User: The target is antibiotic biosynthesis monooxygenase from Proteus.

Target sequence: MIKVIAEDFIKSGSIETVLPLYQELVKASQQEALCISYDLFVDEKDPGHFIFIESWPNKEALDIHCNSEHFRRIIPMIKQYTKAESKITLVNSVFDKNID

Starting binder sequence: SPIADQLRRMFDSIIAAELAAKTARERFDVLVVETKEFRAILPKLPPGPEKDELYDKYDVLVDLKEKAERQAQ

The predicted pose of the binder on its target:
Amino acid sequence: MIKVIAEDFIKSGSIETVLPLYQELVKASQQEALCISYDLFVDEKDPGHFIFIESWPNKEALDIHCNSEHFRRIIPMIKQYTKAESKITLVNSVFDKNID
Amino acid sequence: SPIADQLRRMFDSIIAAELAAKTARERFDVLVVETKEFRAILPKLPPGPEKDELYDKYDVLVDLKEKAERQAQ
């Protein structure tokens, strides 16, 4: 499994503009066959700091996502409203899951 | 190990089948069968990092199964 933390930094005056774009992106991404989960959060201390938490089975699933119609159309539209470069971090669990 | 390699091949085959399926119902039906088969082999792994890896892959298959079930309704 690949877990992704993707952070966007949106100009304060553009938040209302990007929300429908984010909503469409999240909905379409969740419909991908290989998307385990795809959720968007906002930093409690910064309403322009959006945080995606994503789970994909493998690198191929993530590559398919990054080449999807919704990704390739919507991401550039959001990018014009950013105040800083996005930050992408691939993460692994530090501890094993308990299996009962 | 040969058991871990078998499970890795099963995982890759299941993922390919999920990409090829046309509906959430088809995805769910495949995953119901394949998660059971995968789960039956997991206990044969010796303790260690390969067992942890393959249990994580099993969890992925279960998550995909539950998602497909919700989408098929």
């Amino acid at each position: 499994m690949i877990k992704v933390i993707a952070e966007d930094f949106i100009k304060s005056g553009s938040i209302e503009t990007v929300l429908p774009l984010y909503q469409e992106l999240v909905k379409a991404s969740q419909q991908e066959a290989l998307c385990i989960s795809y959720d968007l959060f906002v930093d409690e201390k910064d309403p322009g700091h959006f945080i995606f938490i994503e789970s994909w089975p493998n690198k191929e699933a993530l590559d398919i996502h990054c080449n999807s119609e919704h990704f390739r159309r919507i991401i550039p539209m959001i990018k014009q409203y950013t105040k800083a470069e996005s930050k992408i971090t691939l993460v692994n669990s530090v501890f094993d899951k308990n299996i009962d | 190990s040969p058991i871990a390699d078998q499970l890795r091949r099963m995982f890759d085959s299941i993922i390919a089948a999920e990409l090829a399926a046309k509906t959430a119902r088809e995805r769910f039906d495949v995953l119901v069968v394949e998660t059971k088969e995968f789960r039956a082999i997991l206990p044969k792994l010796p303790p260690g990092p390969e067992k942890d890896e393959l249990y994580d892959k099993y969890d992925v298959l279960v998550d995909l199964k539950e998602k497909a079930e919700r989408q098929a309704q």

All structures and binding outcomes here are computational estimates, and none has been measured.

The first round makes the binder replacements F11I and L64A. F11 grazes target P57 and N58, while L64 rests against target L34 and I36. What would you expect the pair to do to binding strength, if anything?

Advisor: Probably weaken it, so the starting design remains the template. The variant has no reliable predicted placement. Shortening L64 may remove useful nonpolar contact, but F11I could also contribute.

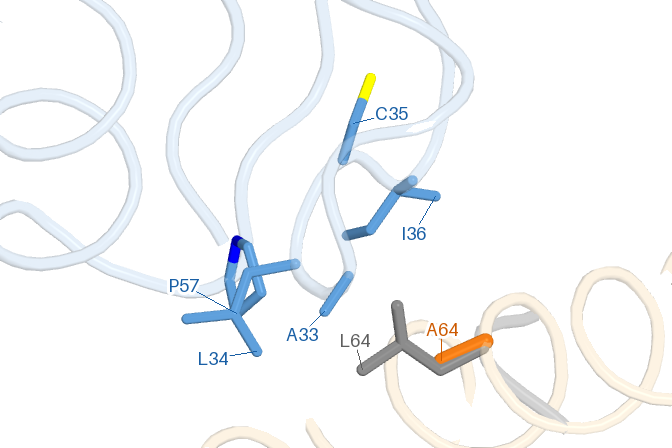
L64A overlaid on the earlier pose near target L34, I36 and P57, with the old side chain gray, the new one orange and target residues blue. In every panel, a dashed line is a polar contact in that particular model; only those that persist from model to model count as bonds in the text.

User: Binder D52 has no consistent target contact, while K67 hydrogen-bonds to the backbone of target Q30, E32 and C35. Is D52H with K67W likely to hurt the interaction?

Advisor: Yes, it is predicted to hurt, and the template stays. No dependable bound arrangement emerges. Tryptophan probably cannot reproduce the hydrogen bonds of lysine's ammonium group, though its effect is not separated from D52H.

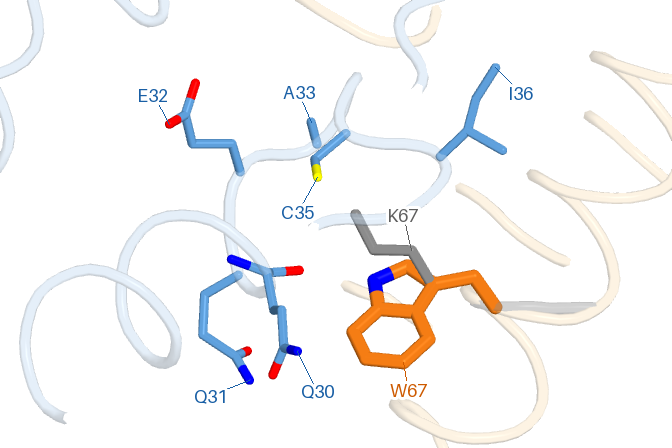
K67W overlaid on the earlier pose beside target Q30, E32 and C35.

User: Y55, on binder helix 3, has no lasting contact with the target. Is Y55I neutral as far as binding goes?

Advisor: No, it is predicted to be beneficial, and it joins the template. I55 also lacks a steady partner here, and binder Q71 loses its hydrogen bond to target Q31, so the contacts do not explain the gain.

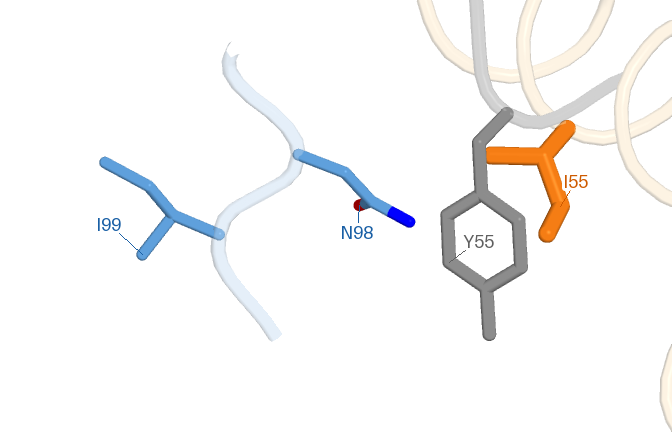
Y55I with target N98 and I99.

User: L19, on binder helix 1, touches target L34 and I64, and R27, on helix 2, touches target A33. Is L19F with R27G a help, a hindrance, or neither?

Advisor: A large predicted hindrance, so neither is kept. The binder's placement becomes uncertain. Phenylalanine may fit poorly where leucine sits, while glycine removes a contacting side chain and can destabilize a helix. Either could be responsible.

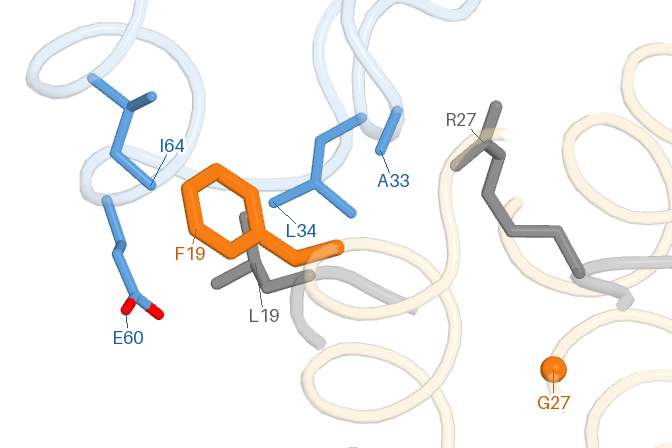
L19F and R27G overlaid on the earlier pose near target A33, L34 and I64.

User: Neither P43 nor I55 in the binder steadily touches the target. Would P43A with I55K likely compromise the binder's hold?

Advisor: Yes, the predicted hold is far weaker, and the template stands. There is no convincing bound model, and the earlier contacts do not explain the loss.

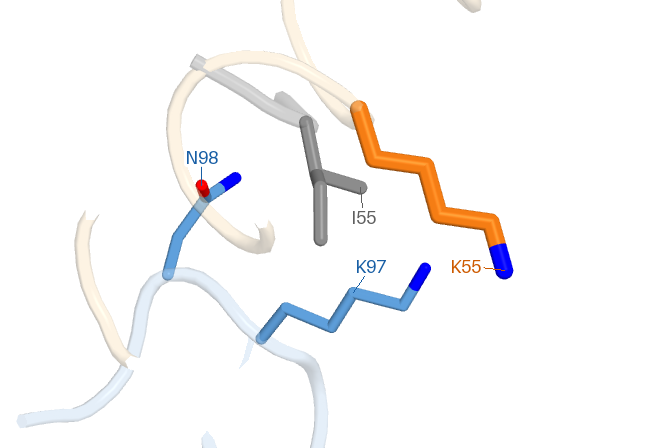
I55K with target K97 and N98.

User: Binder V60 now lies against target M1 and P57, and binder Q71 hydrogen-bonds to the backbone of target Q30. Describe the expected binding consequence of V60W with Q71H.

Advisor: Decline. The predicted loss is large, so both are dropped. The complex cannot be modelled with confidence. Tryptophan may be too bulky for valine's space, although histidine could also disrupt the hydrogen bond.

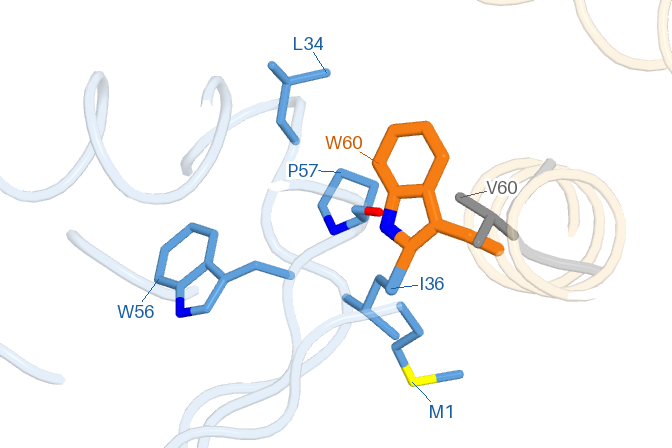
V60W with target M1, I36 and P57.

User: Binder D63 touches target I36, and its neighbor L64 meets target L34, I36 and P57. What would you expect D63E with L64V to do to binding?

Advisor: Probably weaken it greatly, leaving the template unchanged. No trustworthy placement is found. Valine has less reach than leucine and suits helices less well, while the longer glutamate may fit poorly beside target I36. Their effects cannot be separated.

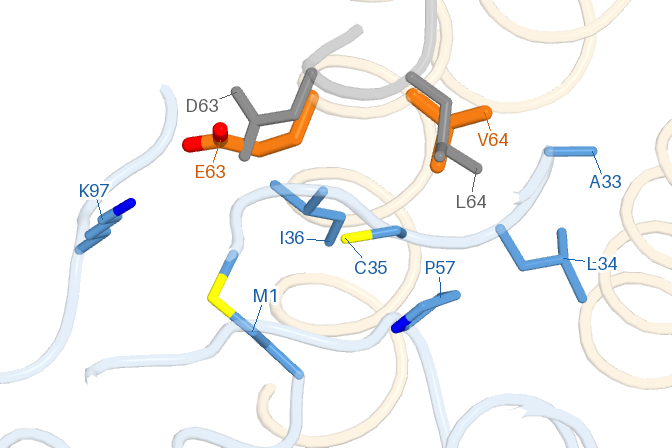
D63E and L64V with target L34, I36 and P57.

User: Is L64G alone, at that same contact with target L34, I36 and P57, likely to hurt the interaction?

Advisor: Yes, it is expected to hurt badly, so L64 stays. The variant lacks a well-defined bound position. Leucine probably matters because it covers this nonpolar patch, and glycine may also loosen binder helix 3.

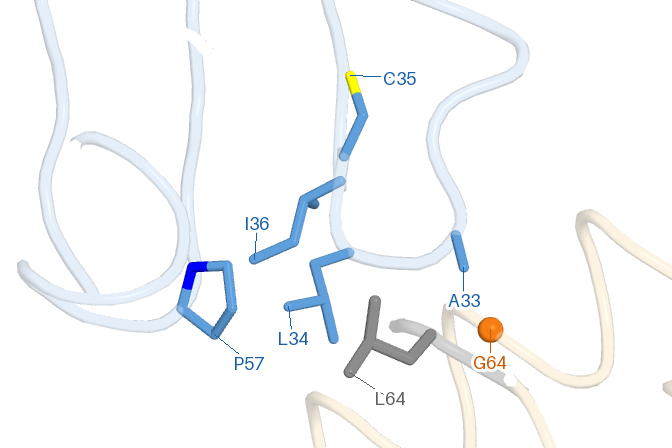
L64G with target L34, I36 and P57.

User: Binder L19 sits against target L34 and I64. Is L19Y a neutral replacement for binding?

Advisor: No, it is predicted to be detrimental and is not kept. Tyrosine touches the same residues, while binder Q71 trades its hydrogen bond to the backbone of target Q30 for one to target Q31. A flat ring with a polar hydroxyl may suit this aliphatic surface less well than leucine does.

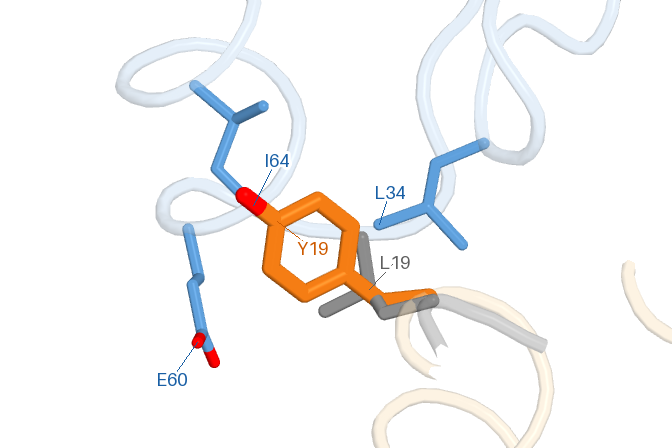
L19Y with target L34, E60 and I64.

User: Binder K67 hydrogen-bonds to the backbone of target Q30, E32 and C35, and also leans on C35. What is your verdict on K67I: help, hindrance, or neither?

Advisor: A major hindrance in the prediction, so the template keeps K67. No reliable complex emerges. Isoleucine's side chain cannot donate hydrogen bonds, which probably leaves the target's backbone carbonyls without their partner.

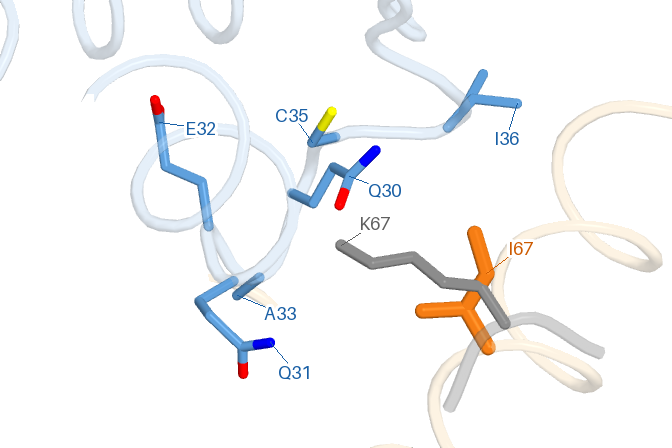
K67I with target Q30, E32 and C35.

User: V60, on binder helix 3, contacts target M1 and P57. Would V60A likely compromise the hold?

Advisor: Unlikely; the hold is predicted to tighten greatly, and V60A joins Y55I in the template. Alanine keeps both contacts, and binder F11 now settles against target P57. The smaller side chain may let the surfaces fit more closely, and alanine also favors a helix.

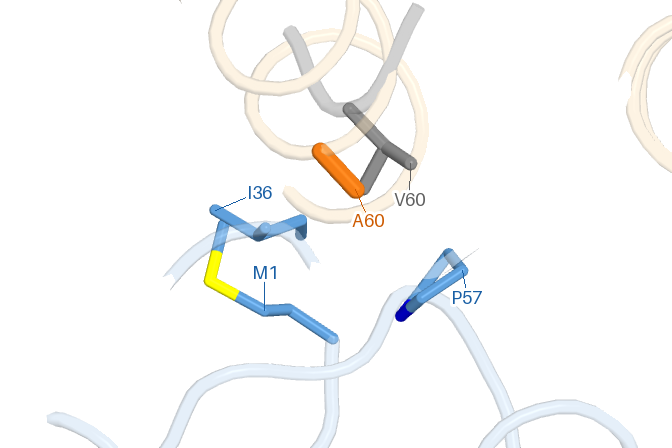
V60A with target M1, I36 and P57.

User: In this template, binder K67 retains its bonds to the backbone of target Q30, E32 and C35. Sum up the expected binding consequence of K67T.

Advisor: A steep predicted decline, so lysine stays. Where the variant would sit is unclear. Threonine is polar, but it is short and uncharged, suggesting that this site needs lysine's reach and charged tip.

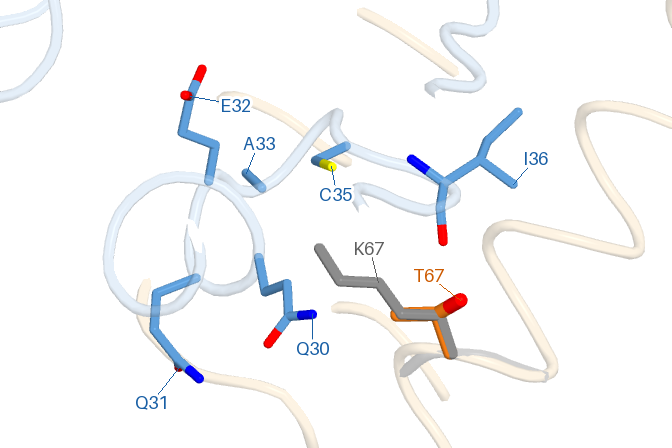
K67T overlaid on the earlier pose beside target Q30, E32 and C35.

User: Binder A60 nestles against target M1 and P57. What would you expect A60M to do to binding strength?

Advisor: Probably weaken it sharply, so A60 remains. The prediction gives no dependable placement. Since alanine also outperforms valine, the likely reason is too little room for a larger side chain, even a flexible one.

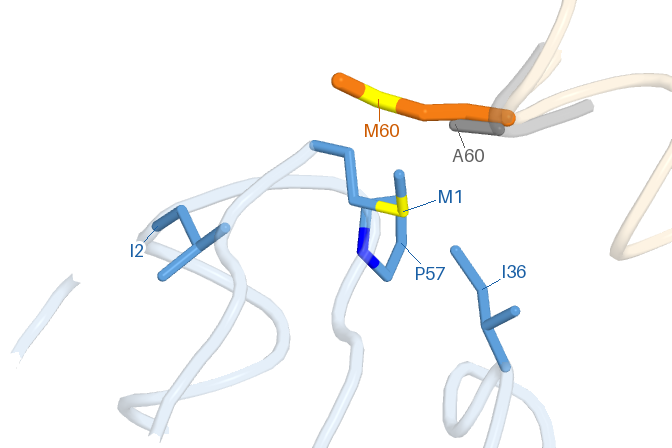
A60M with target M1, I36 and P57.

User: D56, on binder helix 3, touches target M1 and hydrogen-bonds to its backbone. Is D56Q likely to hurt the interaction?

Advisor: Yes, it is predicted to hurt, and it is not carried forward. Glutamine only brushes target M1 and D96, and the hydrogen bond disappears. Aspartate's short, negatively charged side chain may better suit the start of the target chain.

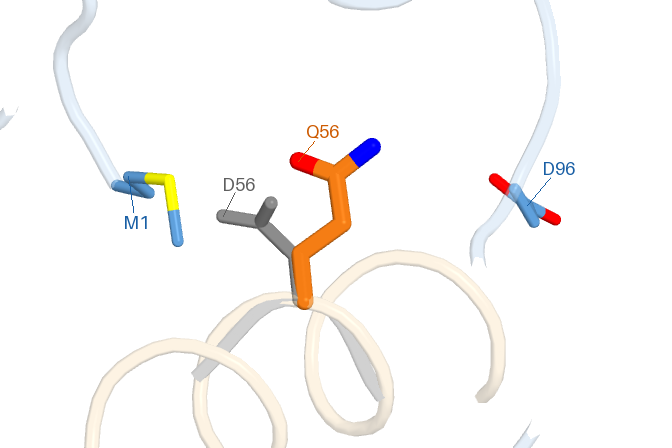
D56Q with target M1 and D96.

User: E18, on binder helix 1, skims target A33 and L34, while D59, on helix 3, rests against target K97. Is E18V with D59Q neutral for binding?

Advisor: No, the pair is computed to be beneficial, and both enter the template. V18 makes fuller contact with target L34, and Q59 touches target M1 as well as K97. Valine plausibly suits the nonpolar patch, and glutamine reaches farther than aspartate, but neither can be credited alone.

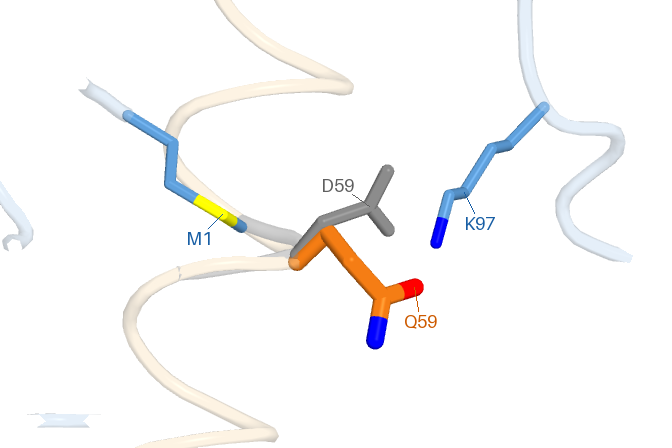
D59Q with target M1 and K97.

User: Binder R27 touches target A33, and binder A60 touches target M1 and P57. Is R27L with A60R a help, a hindrance, or neither?

Advisor: A severe predicted hindrance, so the template stands. Both positions keep their partners, and binder V18 gains contact with target A33. However, binder F11 loses its packing against target P57, as do binder D56 and Q59 against target M1. Arginine may wedge the surfaces apart, though this round cannot exclude an effect of R27L.

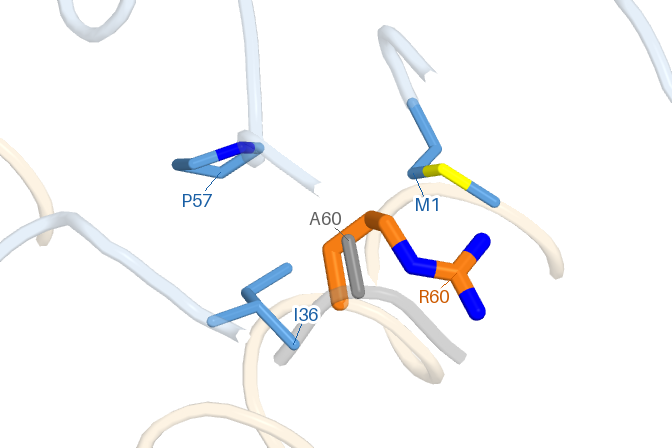
A60R with target M1, I36 and P57.

User: Binder D56 still contacts target M1 and bonds to its backbone. Would D56M likely compromise the hold?

Advisor: Yes, the modelled hold weakens, so D56 stays. Methionine makes only glancing contact with target M1 and loses the hydrogen bond. As with glutamine, that loss is the likely cause.

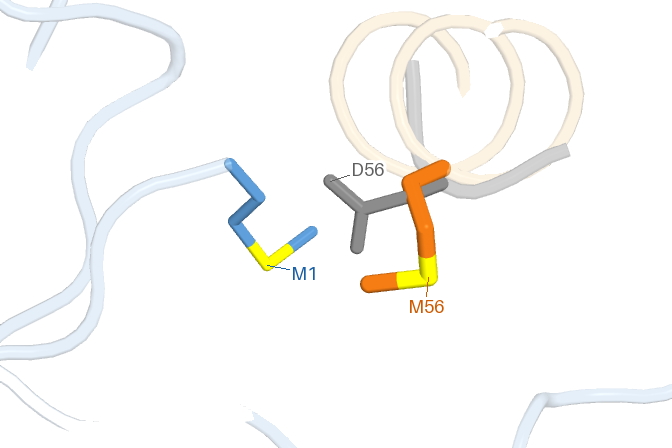
D56M with target M1.

User: Which design ranks best overall, and what does this target want from a binder?

Advisor: The best carries E18V, Y55I, D59Q and V60A. Its predicted binding is far better than the start's, and its interface is modelled with confidence.

Final binder sequence: SPIADQLRRMFDSIIAAVLAAKTARERFDVLVVETKEFRAILPKLPPGPEKDELIDKYQALVDLKEKAERQAQ

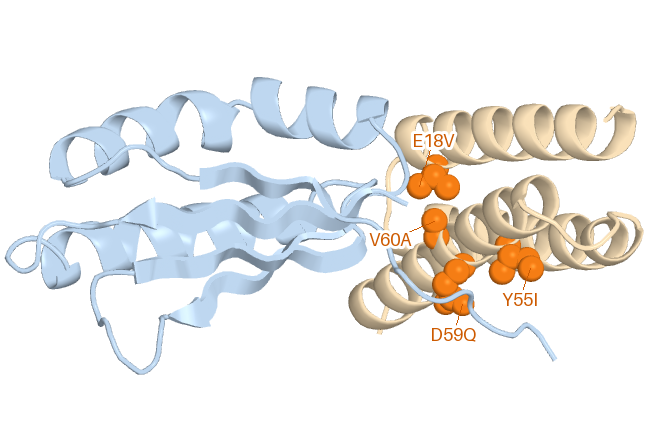
The whole final complex, with the target pale blue, the binder pale orange and side chains that differ from the start as orange spheres.

The predictions favor nonpolar side chains over target L34, I36, P57 and I64, supplied by binder F11, I15, V18, L19 and L64. Single replacements support leucine at both 19 and 64. Beside them, binder position 60 does best when small, with alanine fitting against target M1 and P57.

They also favor two polar anchors on the binder: K67 for the backbone of target Q30, E32 and C35, and D56 for the backbone of target M1. Binder V18 and Q59 are supported only as a pair. Isoleucine is preferred to tyrosine at binder position 55, and in the final model it joins binder R39 and Y58 around target I99. R39 also forms a salt bridge with target D100, though no round tests its value.

The predictions argue against bulk at binder position 60, tyrosine at 19, stripping the side chain from 64, and giving up the hydrogen bonds at 56 or 67.